# A nanobody against the quinol monooxygenase YgiN

The nanobody covered a surface of the Bacillales quinol monooxygenase YgiN where helices lie beside β-strands and hydrophobic side chains sit among charged ones. All structures and outcomes here were computed, and no affinity was measured.

Target sequence: MLTIIAKMIAKEGKEEETFQVLKKLIKPTQEEDGNILYNLHRQPDNPKAFFFYEVWASEEAFQAHTQSEHILRYREKMSDLLDEREVYPLSKID

Starting nanobody: DVQLVESGGGLVQPGGSLRLSCAASESRGNINFMAWYRQGPGEQRELVAVIYFSGSVNYADSVKGRFTISRDNAKNMVYLLMSNLRPEDTAVYYCNRLFSIPWGQGTQVTVSS

Computed backbone of the complex, before any changes:
Amino acid sequence: MLTIIAKMIAKEGKEEETFQVLKKLIKPTQEEDGNILYNLHRQPDNPKAFFFYEVWASEEAFQAHTQSEHILRYREKMSDLLDEREVYPLSKID
Amino acid sequence: DVQLVESGGGLVQPGGSLRLSCAASESRGNINFMAWYRQGPGEQRELVAVIYFSGSVNYADSVKGRFTISRDNAKNMVYLLMSNLRPEDTAVYYCNRLFSIPWGQGTQVTVSS
Repeated sequence: MLTIIAKMIAKEGKEEETFQVLKKLIKPTQEEDGNILYNLHRQPDNPKAFFFYEVWASEEAFQAHTQSEHILRYREKMSDLLDEREVYPLSKID
Repeated sequence: DVQLVESGGGLVQPGGSLRLSCAASESRGNINFMAWYRQGPGEQRELVAVIYFSGSVNYADSVKGRFTISRDNAKNMVYLLMSNLRPEDTAVYYCNRLFSIPWGQGTQVTVSS
């Protein structure tokens, strides 16, 4: 099991476009083999901040995800939309 | 925020070798999902090598067998060992956490006779 937190901070004035782009990733990603969870969150007090909470069956499933068409298309737009993106791989400790 | 600084680029002849280094600029940062990218003249930035949390690695087809990504957690460093270099490997090389922004300035590698 691999848990991922992905943080995205939209550029000033790009908040709504970023939301629409990120929202389009949800259904295709949930349909991928080995996706267990893929939820988009928005920080209540910061409209520029978006978080994906992700659970993958394996690192290999996540690797395949990073090469998917919907992620590659998102990656083309990432530098125009975001000031910051970070990926945090996590191990569940319970 | 932790800054990542690329170094080790330079001019090298075809068939030569270089080792690129990527250092975190502050105390121990998260280097568990790290990647090297490159951007040649007039080209899009491409993923070259990635090292995952488990230590497993993946490479672009164009560099398989010639490049090696590695990680030194004690020194908070990520490396790209490039061997048997070709003119097509000429690019600015960037390190980053996988799929992260912003980008650093990168380090120039030029392969020319």

Numbering runs sequentially along each chain, without an antibody scheme. At the start, the binder's CDR1 rested Phe33 against target Ile4, Phe62, Val87 and Pro89. CDR2 faced the helix bearing Glu59 and Gln63, while CDR3 followed the strand around Arg85 and reached the helical residues Arg75 and Met78. Each candidate was made from the best design so far, its parent, and compared with it. Mutations always refer to the binder.

## CDR2 and the target's helices

Tyr52Gln lowered predicted affinity. The tyrosine had lain against target Glu59 and Gln63, whereas the glutamine candidate could not be placed reliably. A flexible amide probably made a poor substitute for a broad ring on this helix.

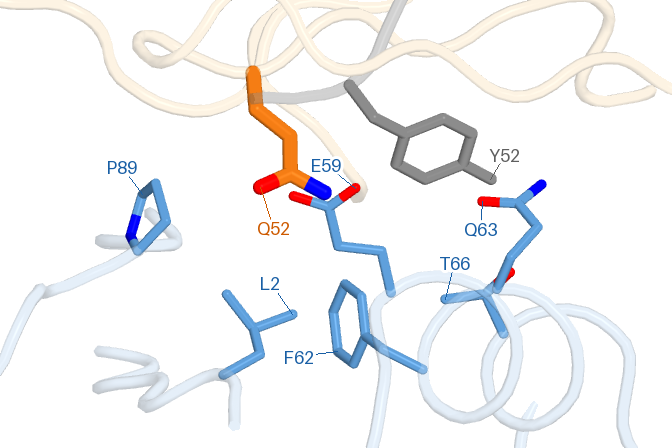
Tyr52Gln near target Glu59, Phe62 and Gln63, with the old side chain gray, the new one orange and target residues blue, as in all close-ups. These views use one predicted model apiece and draw its polar contacts as dashes; some don't hold up in repeat predictions, and the text doesn't count them.

With Phe53Tyr/Ser100Gly, predicted affinity was about the same. Tyr53 kept the backbone hydrogen bond to target Glu59 and the contact with Pro89. Gly100, lacking a hydroxyl, lost serine's hydrogen bond to the Arg85 backbone, while binder Asn32 reached Pro89 and Phe99 reached Met78. Gains and losses may have balanced, and the parent stayed.

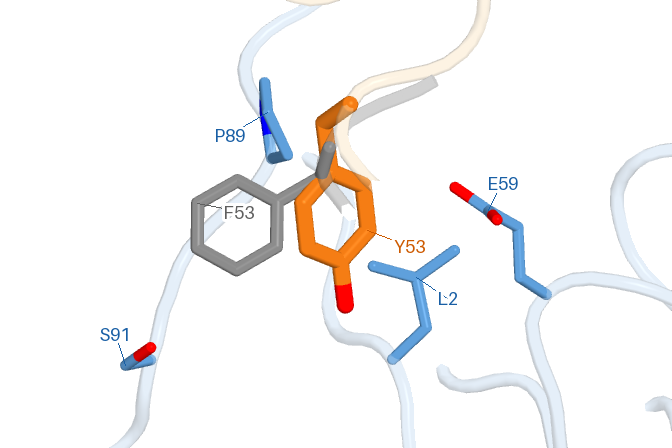
Phe53Tyr beside target Leu2, Glu59, Pro89 and Ser91.

Ser54Arg/Phe99Asp also left predicted affinity essentially unchanged and was not kept. Arg54 retained the backbone hydrogen bond to target Glu59 but lost the one from serine's side chain. Phe99 had leaned on target Thr66 and Arg75. Asp99 instead touched Met78 and formed a salt bridge with Arg75, though without the backbone bond to Arg85.

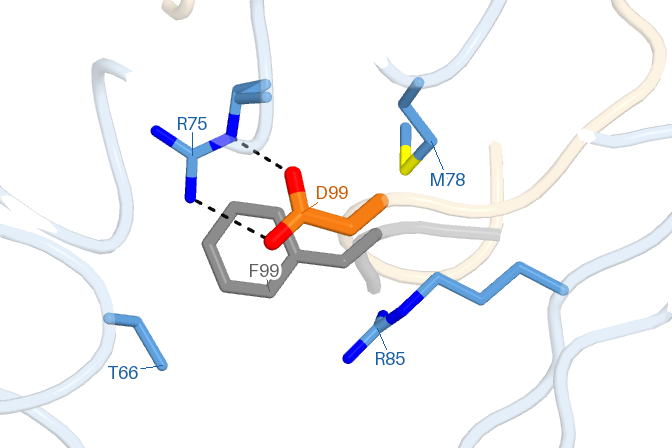
Phe99Asp among target Thr66, Arg75, Met78 and Arg85.

Asn30Arg/Phe99Asp raised predicted affinity and became the parent. Position 30 made no lasting target contact before or after. Asp99 again paired with target Arg75, this time preserving the backbone bond to Arg85. Binder Leu98 gained contact with Phe62 and its own backbone bond to Arg85, and Ser100 bonded to Glu86, while Phe33 left Ile4 and Val87. A better-seated CDR3 could explain the gain, but neither mutation was tested alone.

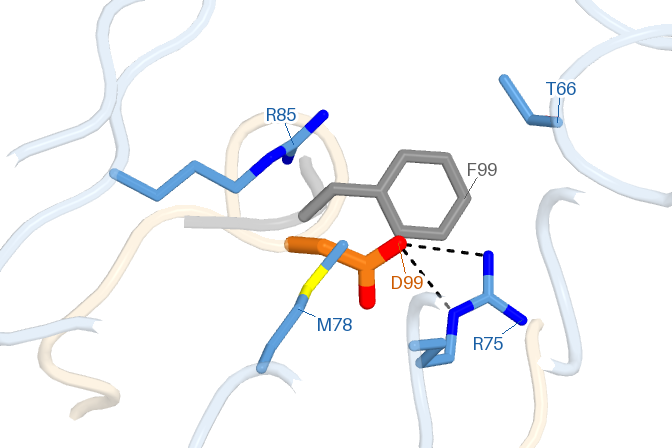
Phe99Asp with target Arg75 and neighboring Thr66, Met78 and Arg85.

## CDR1 and CDR2 around Glu86 and Glu59

Predicted affinity was far higher with Ile31Arg/Tyr52Trp, and both mutations were carried forward. Ile31 had made no persistent contact, but the long, positive Arg31 formed a salt bridge with target Glu86. Trp52 gave up tyrosine's hydrogen bond to Gln63 and spread its larger ring across Glu59, Phe62 and Gln63. Binder Phe53 gained target Leu2, and Phe33 lost Phe62. Both charge pairing and wider hydrophobic coverage plausibly helped.

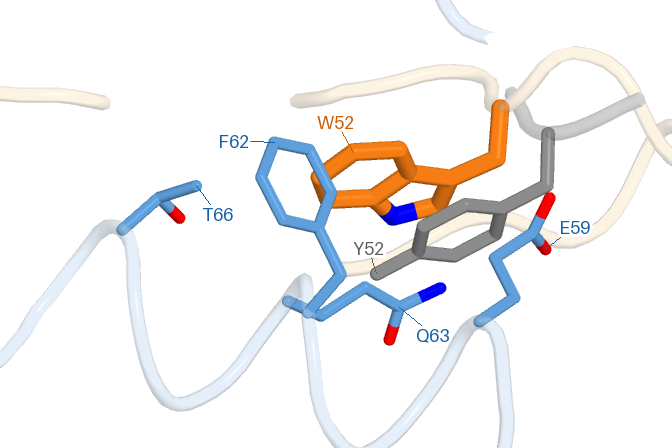
Tyr52Trp against target Glu59, Phe62, Gln63 and Thr66.

Arg31Leu/Ser54Arg gave lower predicted affinity. Uncharged Leu31 lost the salt bridge to target Glu86. Arg54 lost serine's hydrogen bonds to Glu59 and only brushed Ser91, so an arginine near a glutamate did not guarantee a charge pair. Either loss could have contributed.

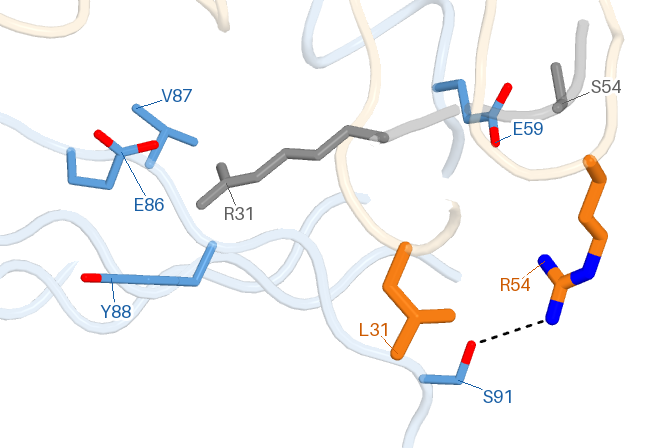
Arg31Leu and Ser54Arg, with target Glu59, Glu86, Tyr88 and Ser91.

## The strand around Arg85 and its hydrophobic neighbors

Ile101Gln sharply lowered predicted affinity. Isoleucine had nestled among target Met78, Leu82, Glu84 and Arg85, with its backbone hydrogen-bonded to that of Arg85. With glutamine, no dependable binding arrangement emerged. Burying an amide beside methionine and leucine costs hydrogen bonds to water, which may explain the drop.

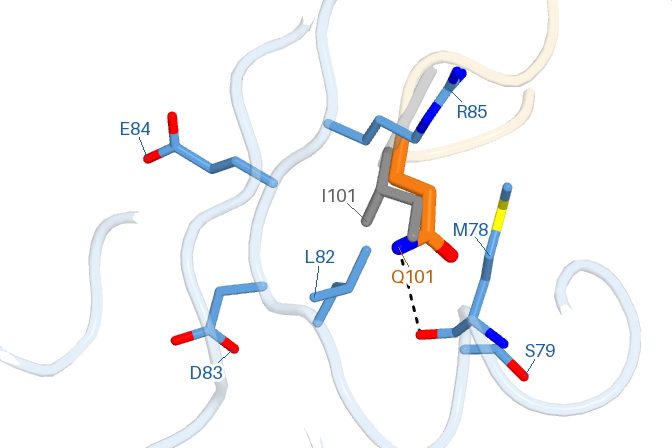
Ile101Gln beside target Met78, Leu82, Glu84 and Arg85.

Phe53Lys/Ile101Glu likewise produced far lower predicted affinity. Phe53 had touched target Leu2, Glu59 and Pro89, and Ile101 had occupied the site by Met78 and Leu82. The candidate's position on the target was uncertain. Both mutations put charges into largely hydrophobic surroundings, with Glu101 also near acidic Asp83 and Glu84, but their effects could not be separated.

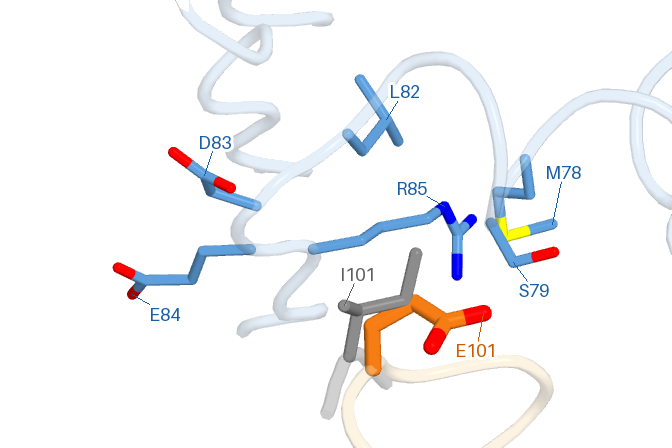
Ile101Glu near target Met78, Leu82, Asp83 and Glu84.

Predicted affinity fell with Leu98Gln. Glutamine kept the backbone bond to target Arg85 and the contact with Val87, but lost leucine's contact with Phe62. The main chain could evidently still bond, while the polar side chain seemed less suited to these nonpolar neighbors.

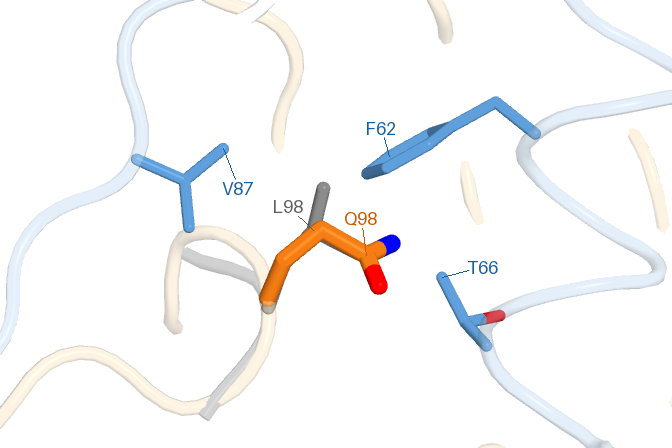
Leu98Gln beside target Phe62, Thr66 and Val87.

For Asp99Ala/Ile101His, predicted affinity was much lower, and the complex could not be modelled with confidence. Alanine removed the carboxylate that had paired with target Arg75, and histidine put a polar ring where isoleucine had met Met78 and Leu82. Either change, or both, could have been responsible.

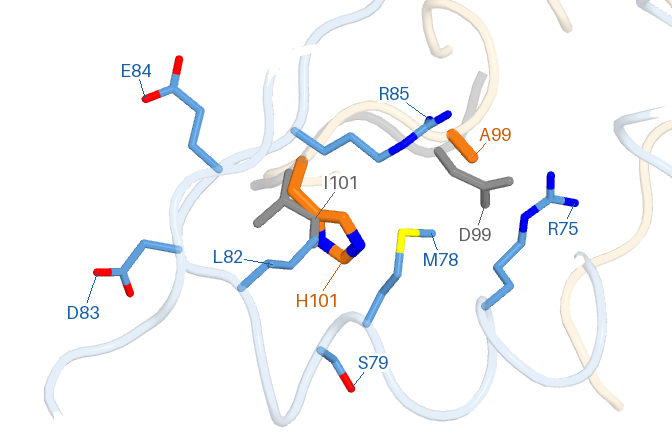
Asp99Ala and Ile101His, with target Arg75, Met78, Leu82 and Arg85.

Trp52Tyr/Phe53Trp lowered predicted affinity. Tyr52 touched target Glu59 and hydrogen-bonded to its backbone, but lost tryptophan's contacts with Phe62 and Gln63. Trp53 kept Leu2 and Pro89 while losing Glu59, and binder Phe33 regained Phe62. Moving the larger ring along by one position apparently covered the helix less well.

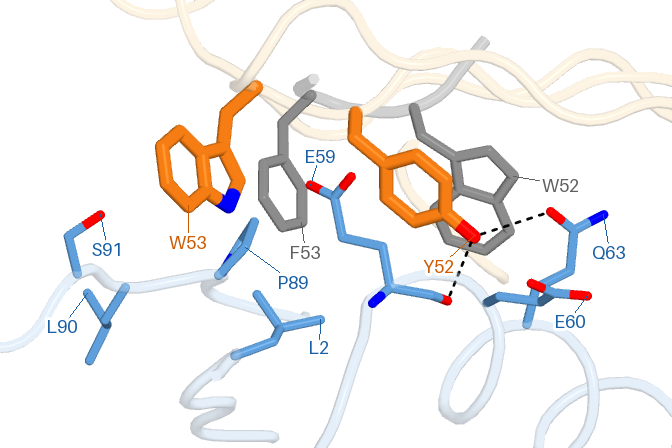
Trp52Tyr and Phe53Trp near target Leu2, Glu59, Gln63 and Pro89.

Ile101Pro brought a large fall in predicted affinity. Proline kept a backbone bond to target Arg85 and touched Leu82 and Asp83, but no longer lay against Met78, Glu84 or Arg85. Binder Asp99 lost Met78 and its backbone bond to Arg85, and Trp52 lost Glu59. New contacts from Leu98 to Arg75 and from Ser100 to Arg85 did not compensate. Being nonpolar seemed insufficient here: isoleucine's reach and backbone shape probably mattered too.

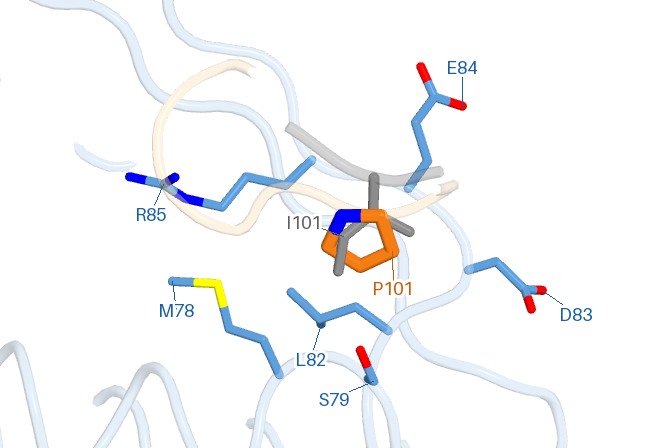
Ile101Pro among target Met78, Leu82, Asp83 and Arg85.

Phe33Lys left predicted affinity far lower. The parent's Phe33 had touched target Pro89, and the lysine candidate had no well-defined placement. A positive charge was probably hard to accommodate near the nonpolar Ile4, Phe62, Val87 and Pro89.

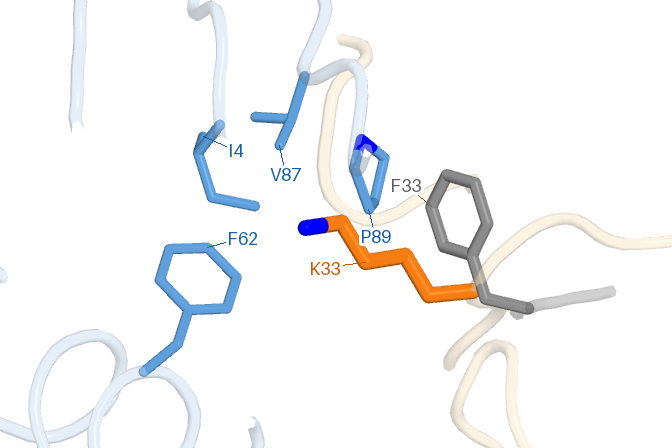
Phe33Lys, laid onto the parent's pose, with target Ile4, Phe62, Val87 and Pro89.

## The Gln63 edge and the CDR3 surface

Ser56Thr/Ser100Ala gave higher predicted affinity and became the parent. Ser56 had hydrogen-bonded to target Glu59, and Ser100 to Glu86. Both bonds disappeared, with Thr56 only grazing Glu59 and Gln63, and Ala100 grazing Arg85 and Glu86. The contacts did not explain the gain, although exposed hydrogen bonds often contribute little because water competes for them.

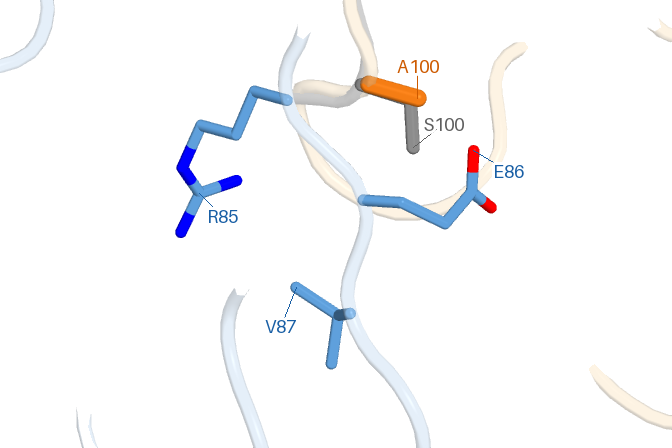
Ser100Ala beside target Arg85, Glu86 and Val87.

Predicted affinity dropped steeply with Thr56Leu/Asp99Thr, and no trustworthy model of the complex resulted. Leucine added bulk where threonine had only skimmed target Glu59 and Gln63. Thr99 could not reproduce aspartate's salt bridge with Arg75. Crowding and the lost charge pair were both possible causes.

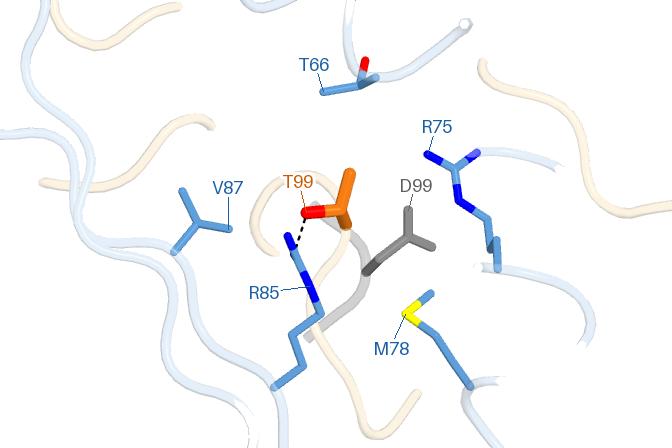
Asp99Thr near target Thr66, Arg75, Met78 and Arg85.

Phe33Leu/Asp99Tyr made little difference to predicted affinity, so the parent stayed. Leu33 lost the contact with target Pro89. Tyr99 gave up the salt bridge and Met78, yet lay against Arg75 and kept the backbone bond to Arg85. Binder Arg97 gained nonpolar contact with Glu86, and Leu98 met Phe62, while framework Gln44 and Arg45 lost hydrogen bonds to Glu76 and Arg75, respectively. Like the original phenylalanine, a ring seemed to offer another way of engaging Arg75.

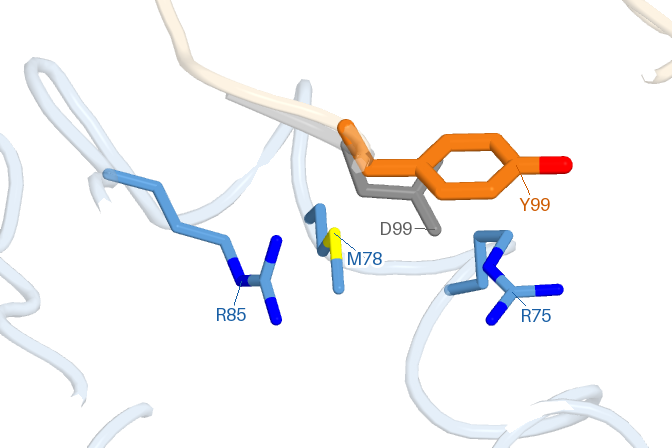
Asp99Tyr with target Arg75, Met78 and Arg85.

Asn58Ser raised predicted affinity and was carried forward. Asparagine had made only glancing contact with target Gln63, and the smaller serine made no consistent contact. Binder Arg45 also lost its backbone bond to Arg75. These changes offered no clear reason for the improvement.

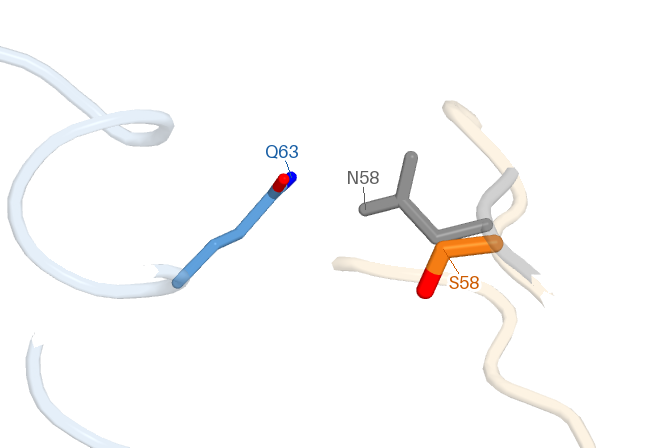
Asn58Ser near target Gln63.

## The patch around Phe62

With Trp52Tyr, predicted affinity was far lower. Tyrosine still touched target Glu59 and Gln63 but did not reach Phe62. Neighboring binder Phe53 lost Ile4, Phe62 and its backbone bond to Glu59, although Phe33 and Leu98 gained contact with Phe62. This single mutation isolated tryptophan's value and suggested that its larger ring also helped position Phe53.

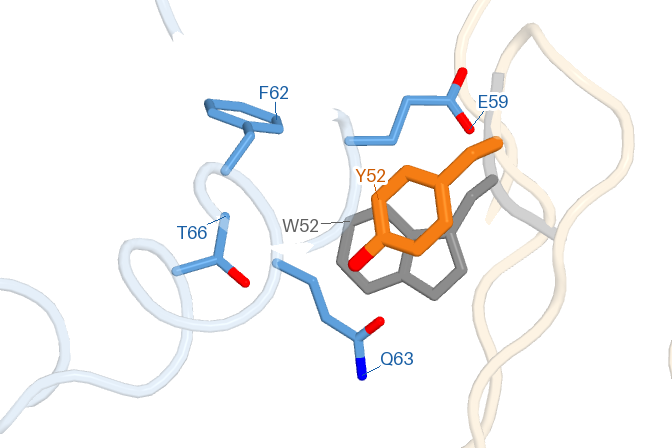
Trp52Tyr beside target Glu59, Phe62, Gln63 and Thr66.

Leu98Ala greatly reduced predicted affinity. In this parent, Leu98's only steady contact was its backbone bond to target Arg85. Alanine kept that bond and even touched Phe62 and Val87, while binder Ser58 bonded to Gln63. However, Phe53 again lost Ile4, Phe62 and its backbone bond to Glu59. Leucine's hydrophobic bulk may have supported the arrangement of the loops, since the local contacts did not explain the fall.

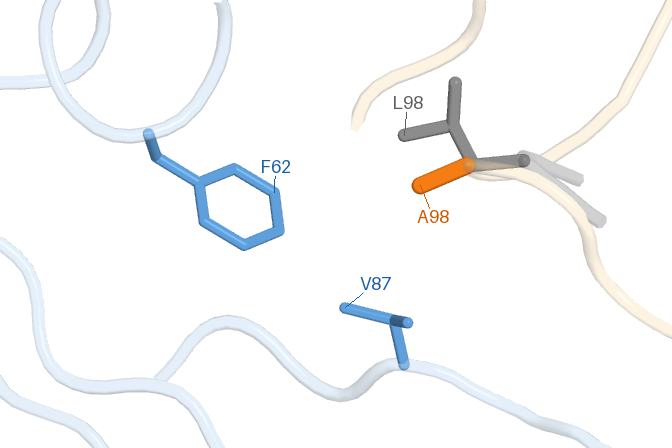
Leu98Ala beside target Phe62 and Val87.

## The whole interface

The best design was the Asn58Ser candidate, which carried Asn30Arg/Ile31Arg/Tyr52Trp/Ser56Thr/Asn58Ser/Phe99Asp/Ser100Ala. Its predicted affinity was far higher than that of the starting nanobody, and its interface was modelled with confidence.

Final nanobody: DVQLVESGGGLVQPGGSLRLSCAASESRGRRNFMAWYRQGPGEQRELVAVIWFSGTVSYADSVKGRFTISRDNAKNMVYLLMSNLRPEDTAVYYCNRLDAIPWGQGTQVTVSS

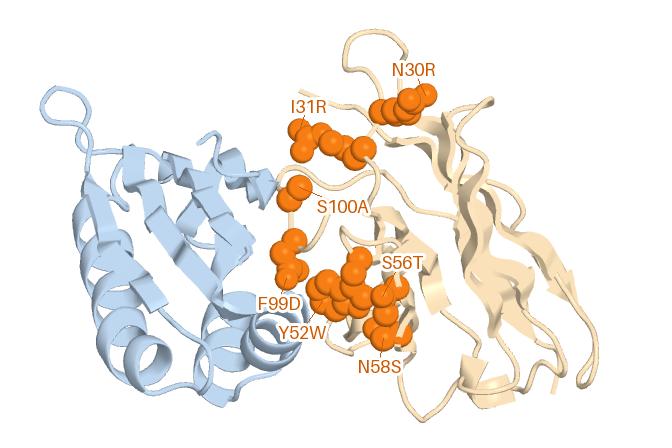
The whole final complex, with the target pale blue, the binder pale orange and side chains that differ from the start as orange spheres.

The predictions favored hydrophobic side chains of the right size and shape. Binder Trp52 covered target Glu59, Phe62 and Gln63, and Phe53 met Leu2, Ile4, Phe62 and Pro89. Ile101 fitted against Met78 and Leu82, and leucine was preferred at 98. At position 33, phenylalanine touched Pro89, and leucine was tolerated in a paired change.

Polar contacts surrounded these residues. Binder Arg31 and Arg97 paired with target Glu86, Ser54 hydrogen-bonded to Glu59, and the backbones of 98, 99 and 101 bonded to Arg85. Asp99 paired with Arg75, though an aromatic ring also appeared workable there. Small side chains at 56, 58 and 100 accompanied gains without needing hydrogen bonds of their own.

The predictions most clearly disfavored a smaller side chain at 52, lysine at 33, glutamine or alanine at 98, and glutamine or proline at 101. Lysine at 53, glutamate or histidine at 101, and alanine or threonine at 99 were also suspect, on evidence from paired mutations only. A binder for this surface was expected to do best with its hydrophobic contacts well filled, its CDR3 backbone aligned with Arg85, and its charges facing opposite charges.